Side-chain swaps in a minibinder against UPF0201 protein CXX67_07750

The target is the UPF0201 protein CXX67_07750 from Nitrososphaerota, or possibly one domain of it.

Target sequence: MRSLDVNCKVSAFCTINASEDMEKVRTAVSNILTDMDEKITGDSLVVNSSNYESLTKIYETMRSRRTKSAYRRHLMRNMAKDSTWFYLNKQAAFANVIALCDEADESPLGPIKVVLHSKNIEDVIDWLVSDAE

The starting binder is a 73-residue minibinder: GNKAVADLIWDLAEYAALYAAKMKEEEAEEFKRGIEELIKLPLTKEEKRILRKIANDADRVYRRAKAEEEEEQ

Computed backbone of the complex, before any changes:
């Protein structure tokens, strides 16, 4: 994974429905984001890290040209001044598969929302979806 | 709630997430029909709602994948 020269905070949010096993939801998130600090807030799992290396598995998935184009579109569309976000399928994540959702309702039990924060958010986006290895 | 039903719902959502884009037409129809049969069981309203959502989401992913294949050919 190429190094990132700017600060980036990584957060993710995932609903834990009453019908779901909380451990499966924790597993889904931990499969795709490494070394996160976990917290249960209401009926949601919230994870945070100040270390961009938590994105290693997502970064590796974005090396595919087809995958990269889809992620670039979402990251640019969702970009604010200091942040961007995208959705991942929760059940795919449980199976160690990183599957981008076009919309939140493409994950029937709710998606994992990944949020990236940086004062240099365009540099983070370029780092994630660049053609460099 | 019923844990066996909850586990089944999770497994169906997982299966759809992994395979809907790769289904043959026959497999897509069988998946949809299978969920339609499950909805006939004495399930809660919420369980039926989620099952319908799984079927609809899988069908959308399948159709998008087929449209993309046609554009590439």

The site on the target combines helical residues, including K24, V25, Q91, F94 and A95, with loops that carry the acidic D102, D105 and E106 and the nonpolar P108 and L109. The binder's first helix lies mainly against the helical part, and its third helix follows the stretch from D102 to L109. All structures here are computer models, and the outcomes are predictions drawn from them, not measurements. Each design is made from the best design so far and compared with it.

1. The binder's third helix takes I to V at position 50 and E to A at position 72. The predicted effect is neutral. Valine, one carbon smaller than isoleucine, still rests against target L109. Alanine gives up the salt bridge to target R66, and the bridges from binder R60 to target D105 and binder R64 to target D102 also disappear, which suggests that these charge pairs are dispensable here. The starting design stays.

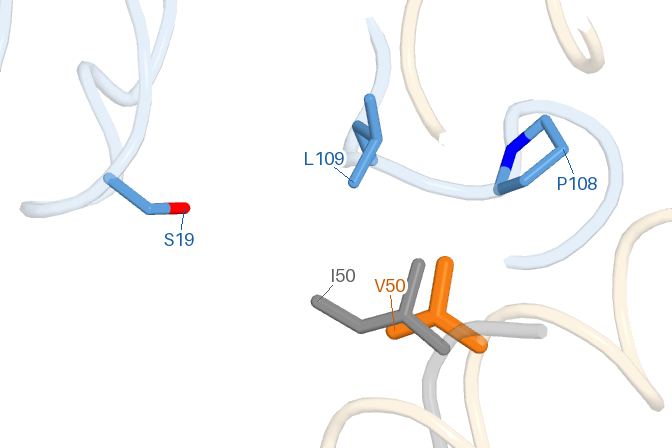
I to V at position 50 near target P108 and L109, with the old side chain gray, the new one orange and target residues blue. Dashes in these pictures mark polar contacts in a single prediction; a bond that most other predictions lack is treated as absent in the text.

2. Swapping W to Y at position 10 and I to N at position 50 is predicted to destabilize the complex severely. Binder W10, on the first helix, lies against target E20, K24, V25, K90, Q91 and F94. Tyrosine may be too small to cover that surface, while asparagine brings a polar amide to the spot beside target L109. The binder cannot be placed reliably, so these explanations are tentative. Neither swap is kept.

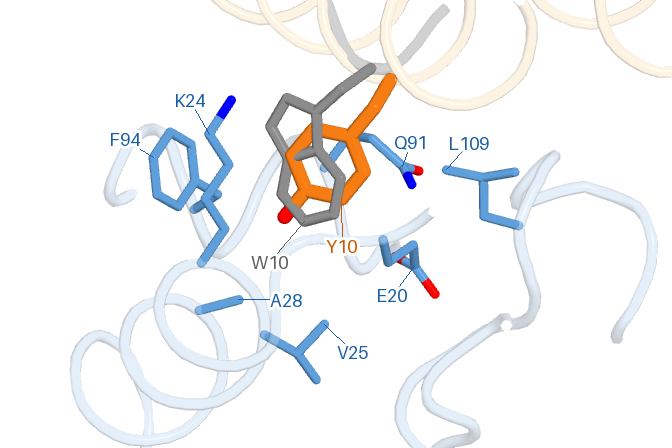
W to Y at position 10, among target K24, V25, Q91 and F94.

3. With W to I at position 10 and D to Y at position 57, the design scores far below the starting one. Isoleucine is hydrophobic but lacks tryptophan's broad, flat face, and tyrosine adds bulk where binder D57 meets target E106 and P108. Either could spoil the fit, and the modeled complex is too uncertain to tell. Both are dropped.

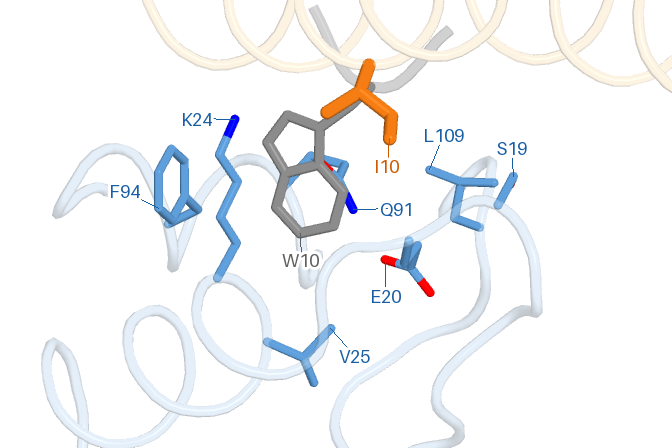
W to I at position 10, with target E20, K24, Q91 and F94.

4. The swaps Y to F at position 15 and D to L at position 57 are predicted to stabilize the complex greatly. Position 15 has no lasting contact with the target before or after. Leucine at 57 sits against target P108, plausibly suiting the proline ring better than aspartate while removing a negative charge near target D105 and E106. Binder L18 also gains target A92, binder I50 gains target P108, and binder K53 trades a backbone hydrogen bond with target D105 for a salt bridge, although binder D7 loses its bridge to target K24. The swaps are not tested separately, and both enter the best design so far.

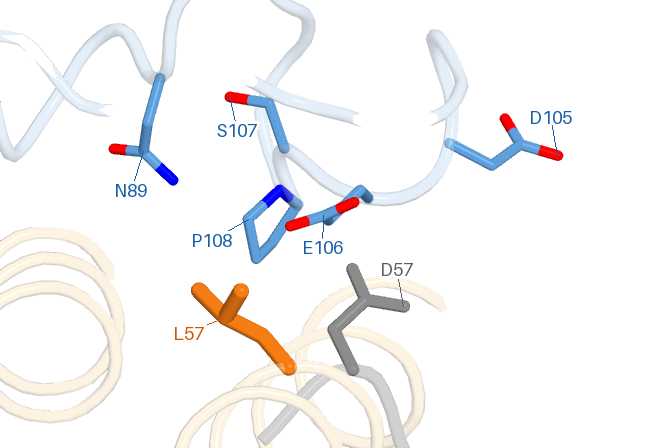
D to L at position 57, beside target D105, E106 and P108.

5. On the first helix come A to Q at position 13 and L to I at position 18. The predicted effect is strongly negative. Glutamine reaches target P108 and L109 as well as Q91, but binder I9 loses target L109 and binder I50 loses target P108, as if the longer side chain crowds its neighbors. Isoleucine, branching closer to the backbone, keeps target A92 and V97 but misses A95. Design 4 stands.

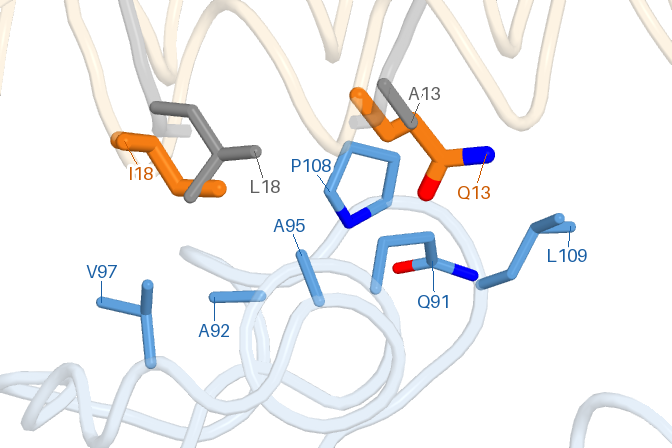
L to I at position 18 and A to Q at position 13, facing target Q91, A95, V97 and P108.

6. A design with I to T at position 50 and R to K at position 60 scores above the best so far. Threonine preserves the contacts with target P108 and L109. Where arginine pairs with target E106, lysine bridges to both D102 and E106, so it may sit better among these acids, though the gain belongs to the swaps jointly. Binder I9 slips off target L109. Both swaps are carried forward.

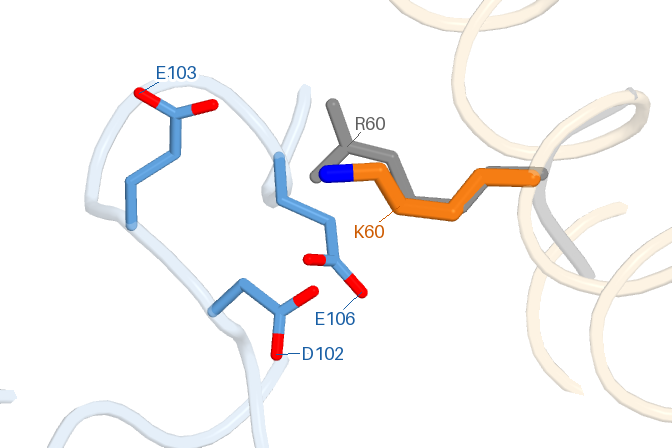
R to K at position 60, near target D102, E103 and E106.

7. After E to R at position 14 and E to G at position 72, the design is expected to be a weaker binder. Binder E14 lies along target Q91 and A95, whereas arginine retains only Q91. Glycine removes the salt bridge to target R66 and may loosen the helix end. Since design 1 tolerates losing that bridge, position 14 is the likelier cause. The pair is set aside.

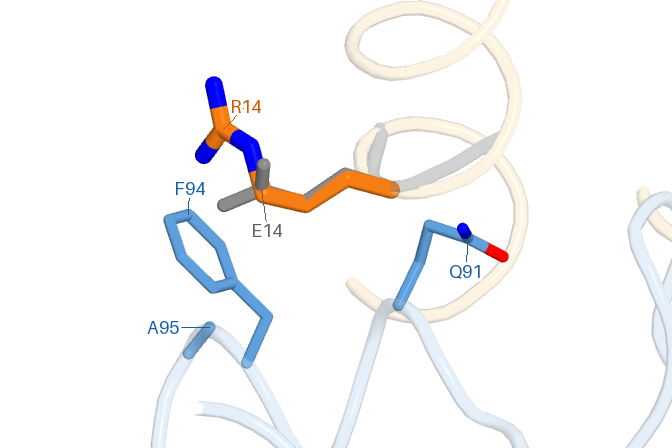
E to R at position 14, with target Q91, F94 and A95.

8. Here E to R at position 14 is paired with R to E at position 64, and the result is inferior by the score. Binder R14 touches target Q91 and F94 but again misses A95. At position 64, salt bridges to target D102 and E106 give way to a glutamate close to D102, where like charges probably repel. Design 6 remains the best so far.

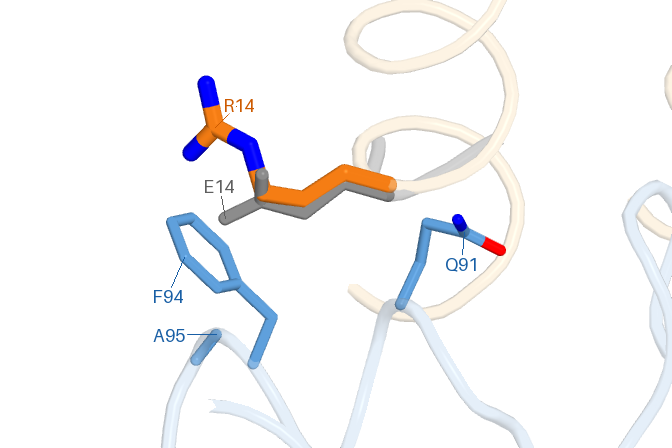
Target Q91, F94 and A95 around the swap of E to R at position 14.

9. Changing T to V at position 50 and E to A at position 72 leaves the score about level. Valine has nearly the shape of threonine and meets the same target residues, P108 and L109, so the hydroxyl seems unimportant. Once more the salt bridge to target R66 goes at no evident cost. With nothing gained, binder T50 and E72 stay.

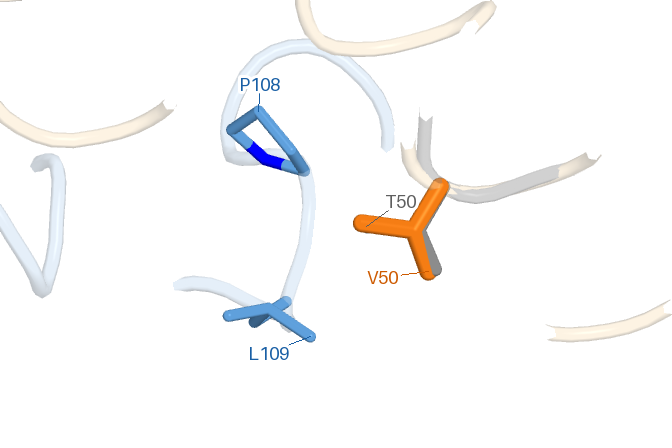
T to V at position 50, next to target P108 and L109.

10. For W to N at position 10 with K to Y at position 60, the predicted effect is sharply negative. Small, polar asparagine is unlikely to replace a ring system that spans target residues from both the V25 and F94 helices. Tyrosine has no positive charge to offer target D102 and E106. No dependable binding arrangement emerges to check either idea, and the swaps are discarded.

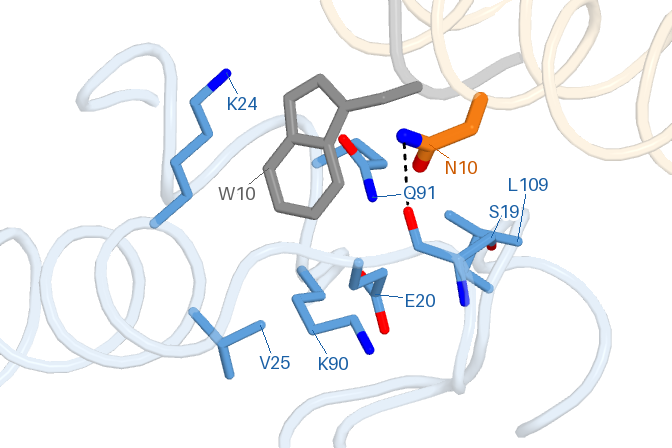
W to N at position 10, among target E20, K24, V25 and Q91.

11. Introducing L to K at position 18 and L to Y at position 57 is predicted to destabilize the complex. Binder L18 covers a nonpolar patch of target A92, A95 and V97, of which the charged lysine reaches only A95. Binder L57 touches target E106 and P108 in the best design so far, while tyrosine leaves P108 for N89. Both swaps appear to sacrifice hydrophobic contact, and the leucines are retained.

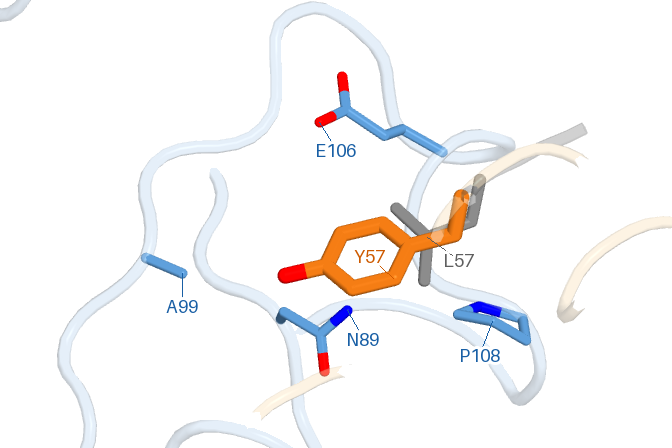
L to Y at position 57, with target N89, E106 and P108.

12. This design takes T to I at position 50 and L to H at position 57, and it scores far below design 6. Histidine stays against target E106 and P108 and adds a hydrogen bond to the E106 backbone. Yet binder positions 13 and 50 lose target P108, and binder L18 loses target A92. Isoleucine at 50 is accommodated in design 4, so suspicion falls mainly on the polar ring at 57. Neither swap is adopted.

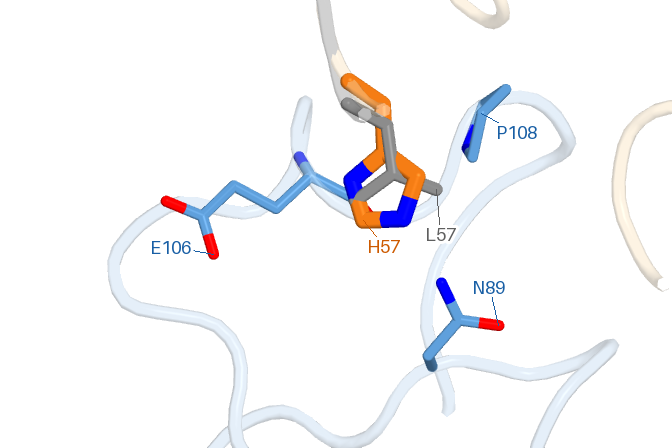
L to H at position 57, beside target N89, E106 and P108.

13. A weaker binder is expected from K to L at position 53 and L to N at position 57. Leucine at 53 touches target D105 and P108 but cannot form lysine's salt bridge to D105. Asparagine hydrogen bonds to the backbone of target D105 and E106 while letting go of P108. The added hydrogen bonds apparently do not repay the lost charge pair and nonpolar contact, so design 6 stays.

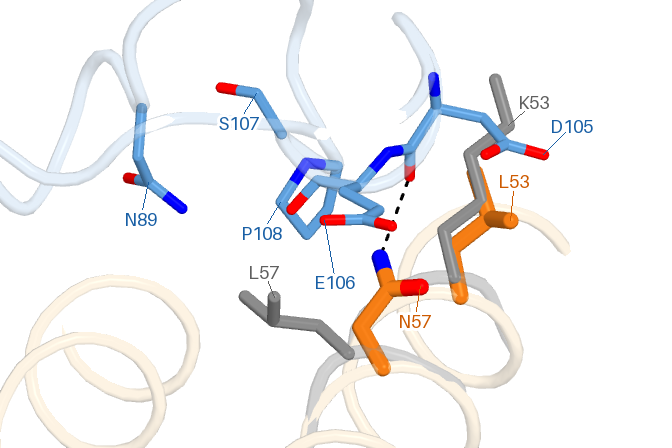
L to N at position 57 and K to L at position 53, along target D105, E106 and P108.

14. The combination of I to F at position 54 and K to R at position 60 is far inferior by the score. Binder I54 rests on target P108, where a rigid phenyl ring may not fit. Arginine replaces the lysine that bridges to target D102 and E106, but its presence in design 4 makes it a less likely source of so large a drop. The new contacts cannot be modeled with confidence, and both swaps are left behind.

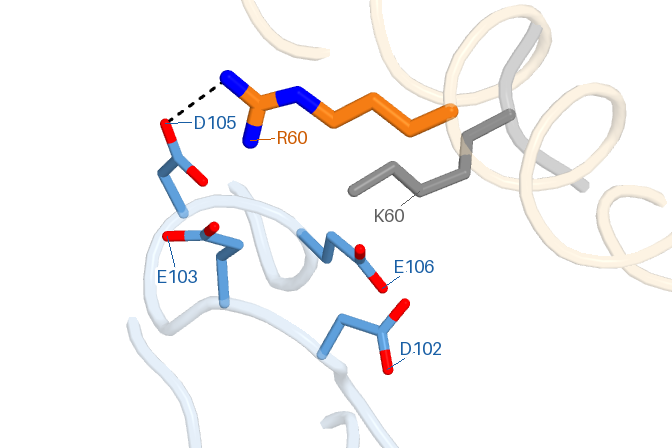
K to R at position 60, near target D102, D105 and E106.

15. Swapping A to N at position 17 and K to R at position 53 has a large negative predicted effect. Binder A17 only grazes target N89 and A92, and there may be little room for an amide. Arginine preserves the charge that binder K53 presents to target D105, but with a bulkier tip. The binder's placement is uncertain, so contacts cannot explain the result. Nothing is carried forward.

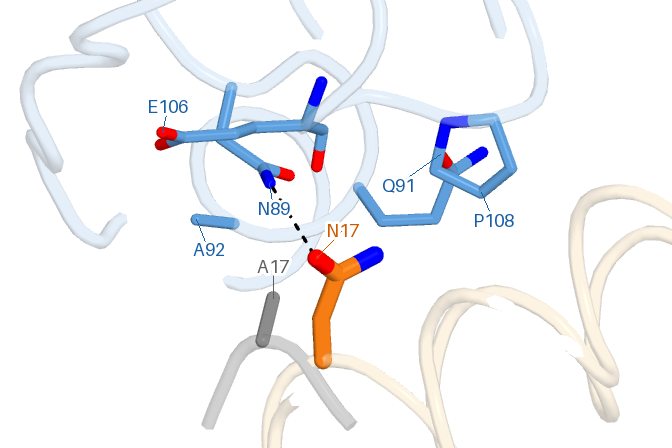
A to N at position 17, facing target N89, Q91 and A92.

16. Together, L to F at position 57 and R to E at position 64 are predicted to destabilize the complex greatly. Like tyrosine in design 11, phenylalanine meets target N89 and leaves P108, suggesting that shape matters here as well as hydrophobicity. Glutamate at 64 forfeits the salt bridges to target D102 and E106 and finds no stable partner. The best design so far is unchanged.

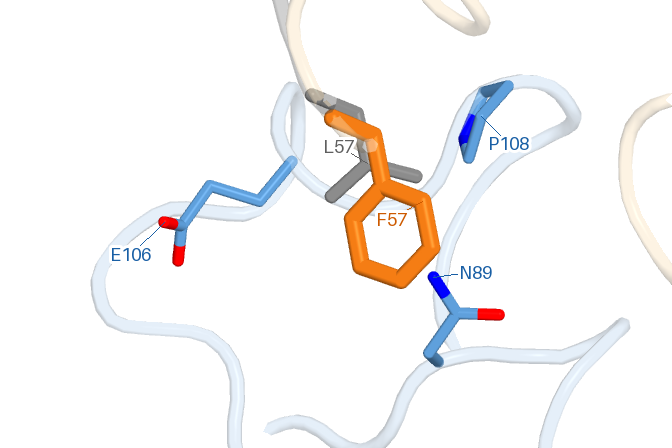
L to F at position 57, with target N89, E106 and P108.

17. With E to S at position 14 and T to M at position 50, the design is expected to be a much weaker binder. Serine hydrogen bonds to target Q91 but no longer reaches A95. Methionine keeps target L109 and extends to target N17, leaving P108, which binder A13 also loses. A shorter side chain on one helix and a longer one on the other may shift the binder's seating. Both swaps are dropped.

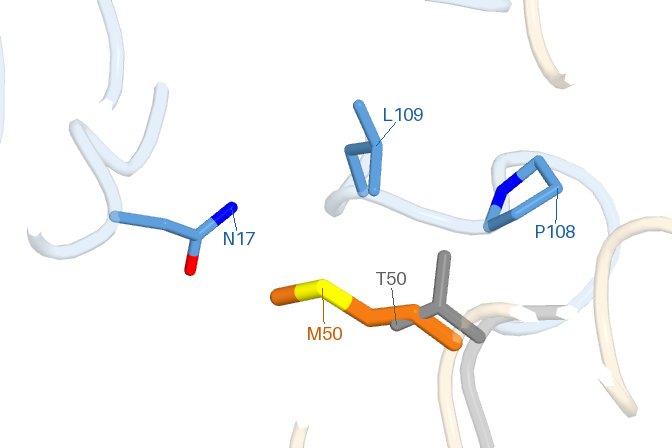
T to M at position 50, near target N17, P108 and L109.

18. The swaps E to D at position 14 and L to V at position 57 give a design that scores far below the best so far. Each removes a single carbon. Aspartate hydrogen bonds to target Q91 but loses A95, and valine holds target P108 but loses E106. Binder T50 also comes away from target P108 and L109. Side-chain reach seems to matter even when the chemistry is conserved, and neither swap is kept.

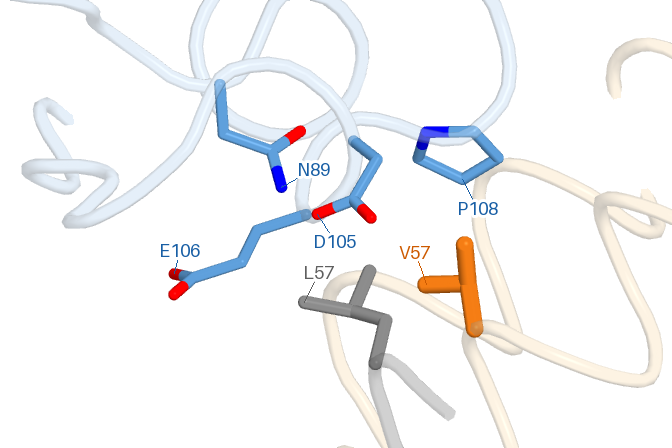
L to V at position 57, beside target D105, E106 and P108.

Design 6 is the best overall and scores far above the start. It carries Y to F at position 15, I to T at position 50, D to L at position 57 and R to K at position 60.

Final sequence: GNKAVADLIWDLAEFAALYAAKMKEEEAEEFKRGIEELIKLPLTKEEKRTLRKIANLADKVYRRAKAEEEEEQ

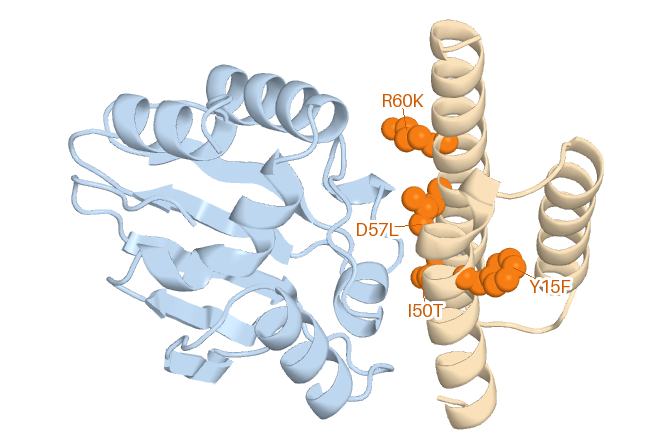
The whole final complex, with the target pale blue, the binder pale orange and the side chains that differ from the start as orange spheres.

What this target wants must be inferred from paired swaps. On the binder's first helix, the predictions favor tryptophan at 10 against the broad surface around target V25, Q91 and F94, glutamate at 14 along target Q91 and A95, and leucine at 18 over target A92, A95 and V97. Small alanines are preferred at 13 and 17.

On the third helix, they favor medium aliphatic side chains around target P108, with leucine at 57 and isoleucine at 54, and a compact threonine or valine at 50. Positive charges from binder K53, K60 and R64 complement target D102, D105 and E106, while the salt bridge from binder E72 appears optional. The predictions argue against shrinking position 10 or 14, placing an acid at 64, and putting an aromatic, polar or shorter side chain at 57, even when the swap brings a new hydrogen bond.